The target was a glycosyl hydrolase family 32 C-terminal domain-containing protein from Bacillales.

Target sequence: MVPVEELQKLRNEYIFVPETNISEKITLQHIQGECLEIIAEFSLNERSAEKFGIHVRCSLDGQEKTSVIYDVKDGKIYVDRNYSGKGEGGIRTSVVHGNHDSIKLHLFIDRSSLELFVNDGETVMTTRIYPDPLSTSVELFSEGGVANLIKLDSWTLNDIWR

Starting minibinder: VNNVNIGQFSSPAGRIALAAALVKGDDELFEELLALALRYDEADGDEEKQSEIMKEAYKIYRERIER

Predicted starting complex, target first:
């Protein structure tokens, strides 16, 4: 048994987003930070979008972002860091295995990394990014139609171990 | 109060998993996750290898901590 109170010292500022539809872009109010944990589940059955996902480390002016993109047509997850600030840039990709009714994106974000676990770790990509410290916003997006967010949980992460 | 410097490890998911193992008092789990965190840092610059290490760590975390 793991006491819930002790785990709360690692995670702070919990925000819950209930089921919602995404027709283009939604900036998640009250969710911001350099160091975040996000668990987002999207329906694969109740959508018309061809692509959808999450932008993190977004700047206020819209010029900087790191994108996690699920492409329904090819069944692949992408991490696009071409707009992630300093660093090499590029797009990393991996196949999302299995036949699922939803896709769960579990992200751990800090100052210089994005760790992505898809469907409870069936697909994993860790990626180095070097964004501006002020790029702290989070957005949900869809392309080619409407995406359905089943739910999203977020926490700011405590950096007490440094 | 432990003296382990978890903050030295570069993986945020890894740091959280190590901290959770400490809170749980599961020394065997802590040692398993510590070995993975060290391998992760040794693989710096090889994102594919780091991703495979984190896949293993995530599986252990889900099975042993979040039950």
């Amino acid at each position: 048994m793991v006491p819930v109170e002790e785990l709360q010292k690692l995670r702070n500022e919990y925000i819950f987003v209930p089921e919602t539809n995404i027709s283009e872009k939604i900036t998640l109010q009250h969710i911001q930070g350099e160091c975040l944990e996000i668990i987002a589940e999207f329906s694969l059955n109740e959508r018309s979008a061809e692509k959808f996902g999450i932008h993190v480390r977004c700047s206020l002016d819209g010029q900087e972002k790191t994108s996690v993109i699920y492409d329904v047509k090819d069944g692949k997850i992408y991490v696009d860091r071409n707009y992630s600030g300093k660093g090499e840039g590029g797009i990393r990709t991996s196949v999302v295995h299995g036949n699922h009714d939803s896709i769960k994106l579990h992200l751990f974000i800090d100052r210089s990394s994005l760790e992505l676990f898809v469907n409870d770790g069936e697909t994993v990509m860790t990626t180095r990014i070097y964004p501006d410290p002020l790029s702290t916003s989070v957005e949900l997006f869809s392309e080619g139609g409407v995406a359905n967010l089943i739910k999203l949980d977020s926490w700011t992460l405590n950096d007490i171990w440094r | 109060v432990n003296n382990v410097n978890i903050g030295q490890f570069s993986s945020p998911a890894g740091r959280i998993a190590l901290a959770a193992a400490l809170v749980k008092g599961d020394d065997e789990l802590f040692e398993e996750l510590l070995a993975l965190a060290l391998r992760y840092d040794e693989a710096d610059g090889d994102e594919e290898k780091q991703s495979e290490i984190m896949k293993e760590a995530y599986k252990i975390y889900r099975e042993r901590i979040e039950r």

All structures here were computed, and every statement about binding was inferred from them rather than measured.

The first mutant, Ile6→Tyr, altered a binder loop residue that rested on the target's Trp161. It came out behind the starting baseline in the prediction. Tyrosine kept that contact and reached target Val2, but binder Ala19 lost touch with Trp161, which may have offset any gain.

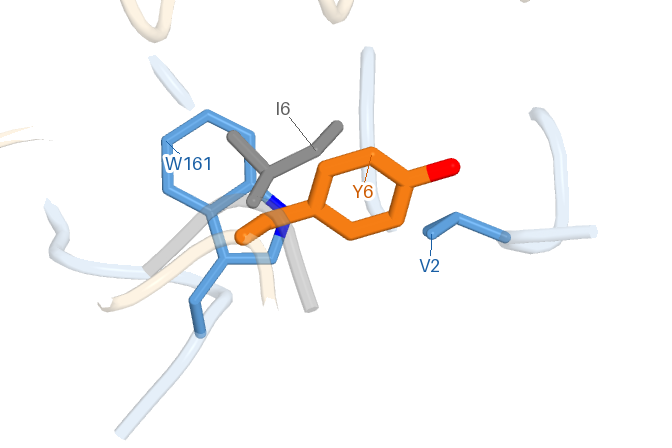
Ile6→Tyr with target Val2 and Trp161, the old side chain in gray, the new in orange and target residues in blue. These views use one predicted model apiece and draw its polar contacts as dashes; a bond that most other predictions lack is treated as absent in the text.

Gln8→Ala, Ser51→Asp and Met54→Phe came together. Gln8 grazed target Trp161; in helix 3, Ser51 touched target Met125 and hydrogen-bonded to the Thr126 backbone, while Met54 lay against target Phe117. Predicted affinity fell. Asp51 added a salt bridge to target Arg92 and Phe54 stayed on Phe117, but binder positions 6, 8 and 19 all left Trp161, perhaps the greater cost.

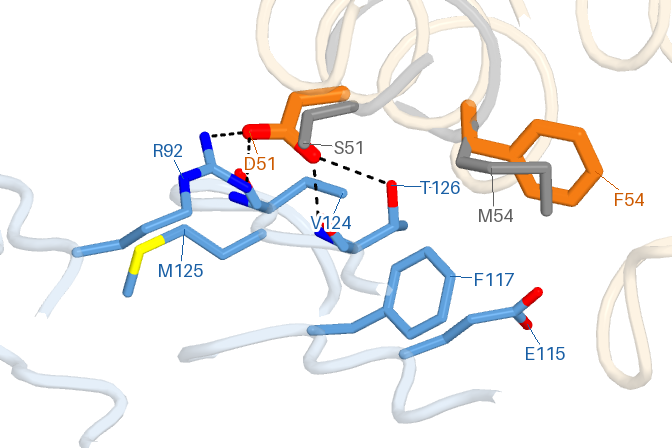
Ser51→Asp and Met54→Phe among target Arg92, Phe117, Met125 and Thr126.

Pro12→Ala and Glu47→Asp shortened two side chains. Pro12, in helix 1, met the target's Phe108, Asp110 and Glu115; Glu47, in helix 3, formed salt bridges with its Arg81 and Arg92 and a hydrogen bond to its Arg128 backbone. The calculation disfavored the pair. The binder shifted, with Ala12 retaining only Glu115 and Asp47 only Arg81. Aspartate was probably too short to span both arginines.

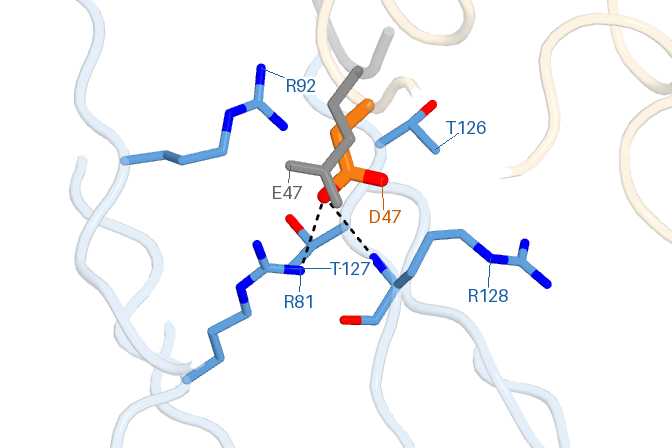
Glu47→Asp beside target Arg81, Arg92 and Arg128.

Another mutant combined Gly7→Ala, Arg15→Leu and Glu47→Lys. Gly7 skimmed target Trp161 and Arg162, Arg15 in helix 1 paired with target Asp110, and Glu47 held its two arginines. Predicted affinity fell sharply. No reliable binding arrangement emerged, plausibly because the salt bridges were gone and a positive lysine now faced positive partners.

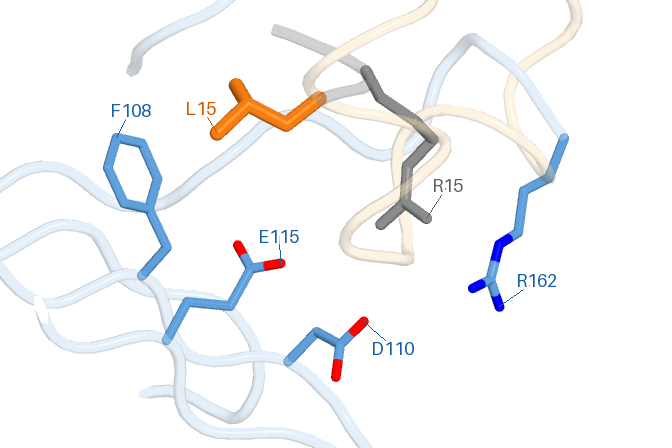
Arg15→Leu, overlaid on the baseline pose, with target Asp110 and Arg162.

Tyr61→Asp replaced a helix 3 residue that had no consistent target partner. This mutant was disfavored by the calculation. The aspartate lay near target Glu6, suggesting charge repulsion, and binder Val23 and Ala19 lost contact with target Glu6 and Trp161, respectively.

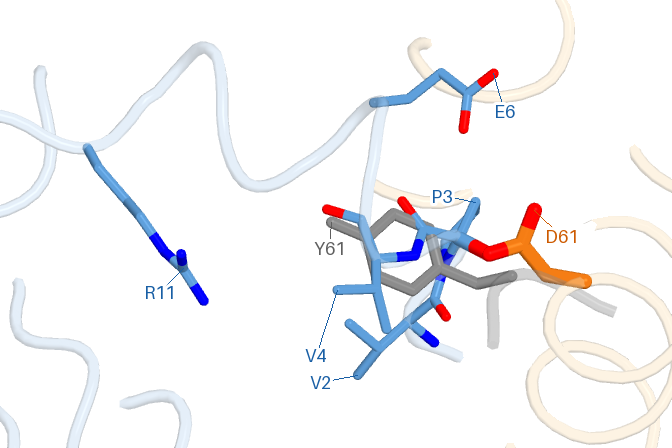
Tyr61→Asp near target Val4, Glu6 and Arg11.

Gly7→Ala and Asp44→Ser changed loop residues at the fringe of the interface, while Ala19→Ile enlarged a helix 1 residue that touched target Leu10 and Trp161. The trio came out behind in the prediction. Ile19 met target Leu10 and Phe108 in a displaced pose, and binder Ala13 lost its backbone hydrogen bond to target Glu115. The branched side chain may have pushed the helix aside.

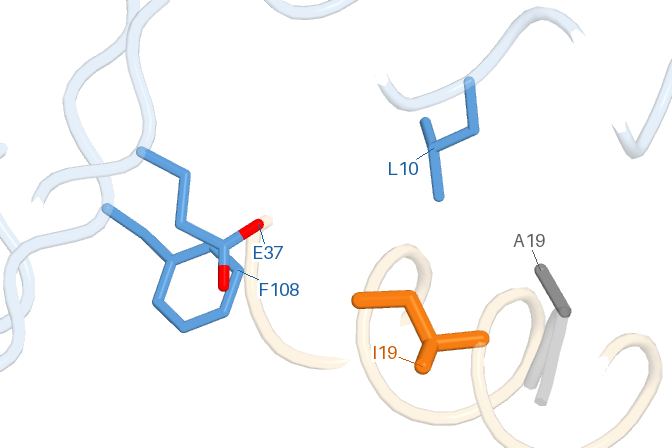
Ala19→Ile with target Leu10, Glu37 and Phe108, the old binder overlaid on the new pose.

Pro12→Arg and Glu47→Ala replaced the proline on target Phe108 and the glutamate between target Arg81 and Arg92. The calculation strongly disfavored them. Arg12 paired with target Asp110 but left Phe108 and approached the target's positive Arg111, while Ala47 made only glancing contacts. One new salt bridge apparently could not repay these losses.

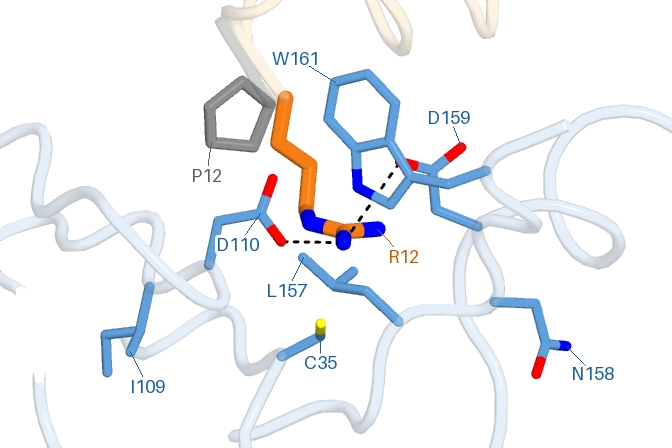
Pro12→Arg among target Cys35, Asp110 and Leu157.

Ser11→Asn, Arg15→Gln and Tyr58→Thr were made together. Ser11 hydrogen-bonded to target Glu115, Arg15 paired with target Asp110, and Tyr58 in helix 3 hydrogen-bonded to target His106 while covering Phe117, Asp120 and Gly121. The mutant came out far behind in the prediction. It could not be placed with confidence; losing both a charge and a broad aromatic contact was a likely cause.

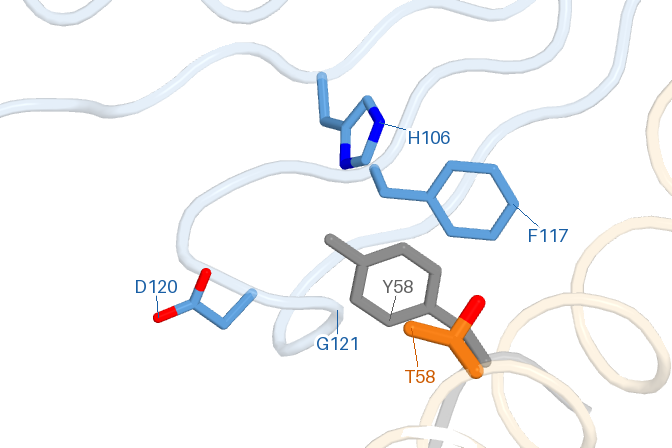
Tyr58→Thr, overlaid on the baseline pose, with target His106, Phe117, Asp120 and Gly121.

Arg15→Trp and Glu47→Asp revisited the two salt-bridging positions, joined by Glu48→Asp at a residue that brushed target Arg92. Predicted affinity dropped steeply. Trp15 gave up Asp110 for the target's Leu10, Ile160 and Trp161, and the two aspartates divided target Arg81 and Arg92 between them. Since both arginines remained paired, suspicion fell on position 15, though it was not tested alone.

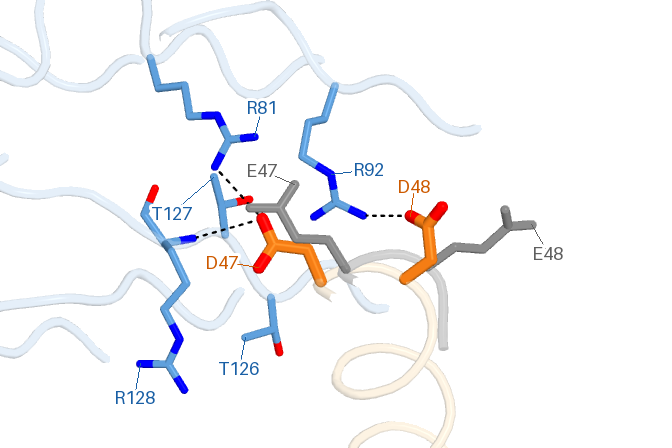
Glu47→Asp and Glu48→Asp with target Arg81, Arg92 and Arg128.

Tyr40→Asp removed a helix 2 ring that leaned on target Thr126, and Glu48→Gln neutralized the acid near target Arg92. This pair was heavily disfavored by the calculation. Gln48 still brushed Arg92, but Asp40 found no lasting partner, suggesting that the tyrosine's reach and surface mattered.

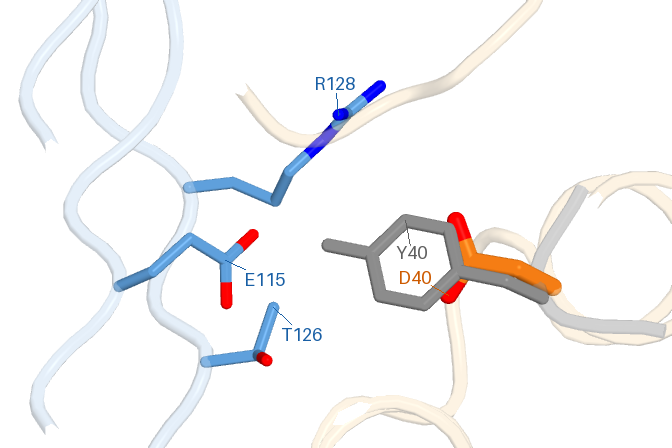
Tyr40→Asp near target Glu115, Thr126 and Arg128.

Asn5→Gly accompanied Ser51→Lys and Lys55→Phe. Asn5 scarcely reached target Trp161, whereas Ser51 and Lys55 tied helix 3 to the target backbone at Thr126 and Glu122. A large fall in predicted affinity followed. No dependable pose was found. Both hydrogen bonds were presumably at risk, and Lys51 may have been repelled by target Arg92.

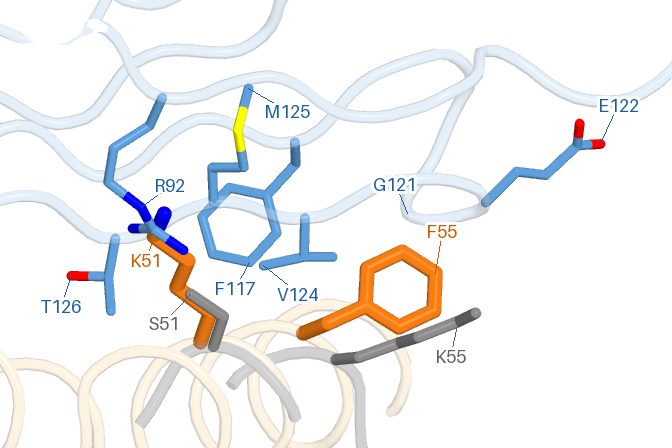
Ser51→Lys and Lys55→Phe, overlaid on the baseline pose, with target Arg92, Glu122, Val124 and Thr126.

Ala13→Leu enlarged a helix 1 residue that faced target Phe108 and Phe117 and hydrogen-bonded through its backbone to target Glu115. Predicted affinity rose, and the mutant became the baseline. Leucine kept the same partners, probably filling the space against the two aromatic rings more fully than a methyl group. Binder Ser51 also gained a hydrogen bond to target Arg92.

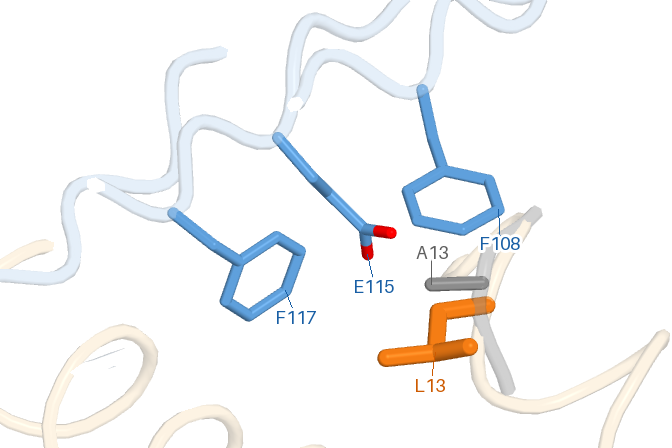
Ala13→Leu against target Phe108, Glu115 and Phe117.

On this background, Ala19→Ser added a hydroxyl beside target Leu10 and Trp161. The prediction was essentially unchanged, and alanine was retained. Serine held Leu10 but not Trp161, so a small polar residue seemed tolerable here.

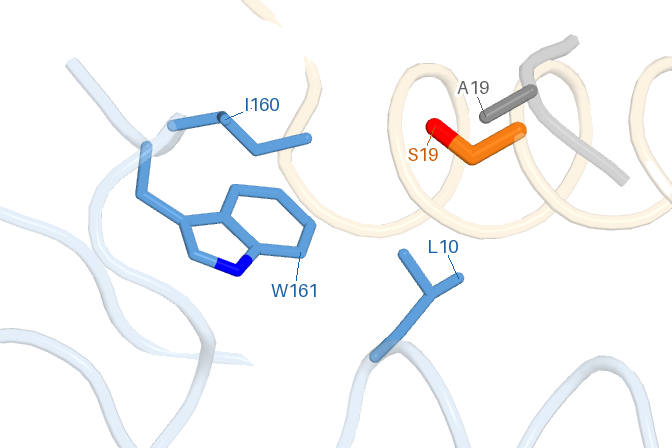
Ala19→Ser with target Leu10, Ile160 and Trp161.

Arg15→Tyr and Ile16→Leu altered neighbors in helix 1. Arg15 paired with target Asp110 and rested on Trp161 and Arg162; Ile16 touched target Phe108 and Leu157. In the prediction, the pair came out far behind. Both new residues reached target Leu10, but the binder moved, losing the Asp110 salt bridge and the bond from its Leu13 backbone to target Glu115. The arginine may have helped hold the helix in register.

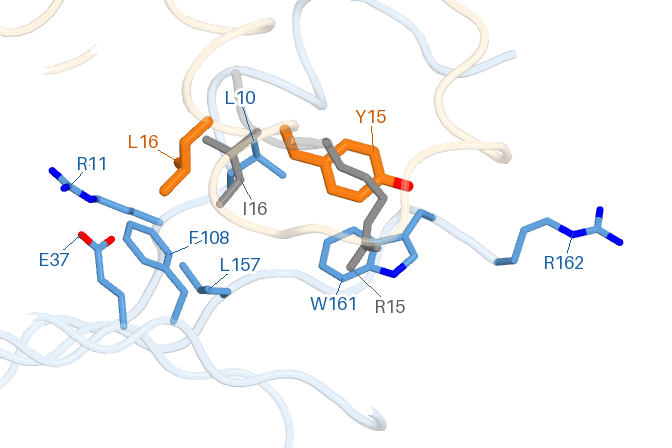
Arg15→Tyr and Ile16→Leu among target Leu10, Phe108, Leu157 and Trp161.

Ile16→Leu was then combined with Val23→Leu, at a helix 1 residue that touched target Val2 and Leu7. The calculation favored this mutant, and both mutations were carried forward. Leu16 spread across the target's Leu7, Leu10, Phe108 and Trp161, Leu23 met its Glu6 and Leu10, and binder Tyr61 reached Leu7. Fuller hydrophobic coverage of the target's helix was the likely benefit. The result also pointed to Arg15→Tyr as the preceding mutant's liability.

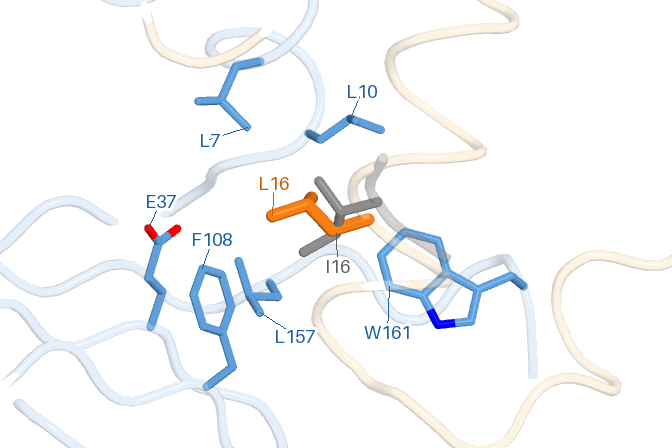
Ile16→Leu among target Leu7, Leu10, Phe108 and Trp161.

Ala17→Ser, Lys24→Met and Asp27→Glu followed. Of the old residues, only Lys24 in helix 1 consistently touched the target, at Glu6. The mutant came out ahead in the prediction and became the baseline. Met24 added target Val4, which also formed a backbone-to-backbone hydrogen bond with binder Ile65. Methionine plausibly suited that nonpolar neighbor, although Ser17 and Glu27, still without steady partners, could have acted indirectly.

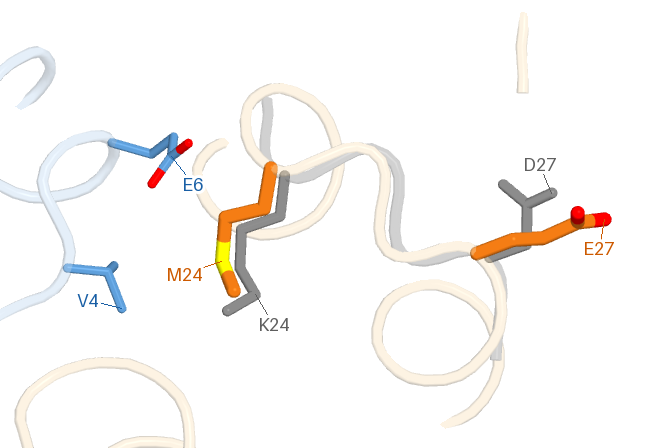
Lys24→Met and Asp27→Glu with target Val4 and Glu6.

Arg15→Ile and Glu66→Phe replaced the partner of target Asp110 and a helix 3 acid that paired with target Arg11, close to target Glu37. Predicted affinity fell. Ile15 touched target Trp161 and Phe66 lay on target Pro3, Leu7 and Arg11, but this nonpolar contact apparently did not make up for the lost salt bridges.

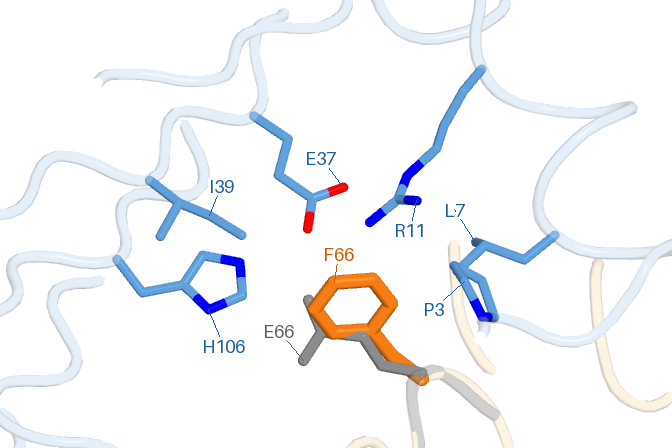
Glu66→Phe beside target Pro3, Leu7, Arg11 and Glu37.

The best design therefore carried Ala13→Leu, Ile16→Leu, Ala17→Ser, Val23→Leu, Lys24→Met and Asp27→Glu. It came out far ahead of the start in the prediction, with a confidently modelled interface.

Final sequence: VNNVNIGQFSSPLGRLSLAAALLMGDEELFEELLALALRYDEADGDEEKQSEIMKEAYKIYRERIER

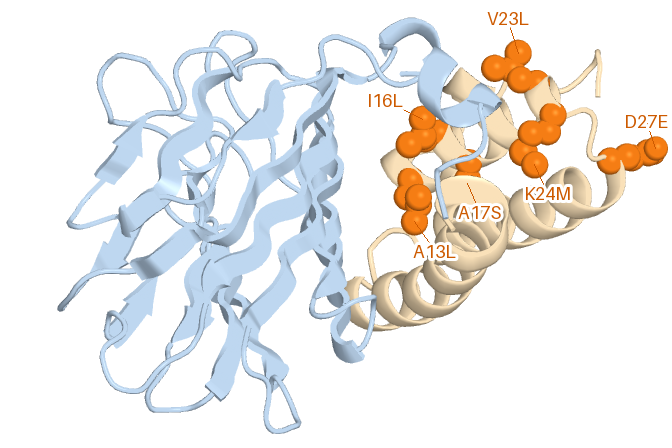
The whole final complex, with the target pale blue, the binder pale orange and the side chains that differ from the start as orange spheres.

The predictions favored a binder whose helix 1 offered this target a fuller hydrophobic face. The clearest case was leucine at position 13, against target Phe108 and Phe117. Leucines at 16 and 23 and methionine at 24, each favored only in combination, extended that face over the target's Val4, Leu7 and Leu10. Proline at 12 and a small residue at 19 completed it.

Around this face, the calculations preferred binders that kept their polar anchors: Arg15 for target Asp110, a full-length Glu47 for target Arg81 and Arg92, and Glu66 for target Arg11. They also preferred retaining the binder's tyrosines at 40 and 58 and its hydrogen-bonding Ser11, Ser51 and Lys55, though all this evidence came from combined mutations. They disfavored trading salt bridges for hydrophobic bulk, shortening the anchoring side chains, and placing like charges together, as with an aspartate at binder position 61 beside target Glu6.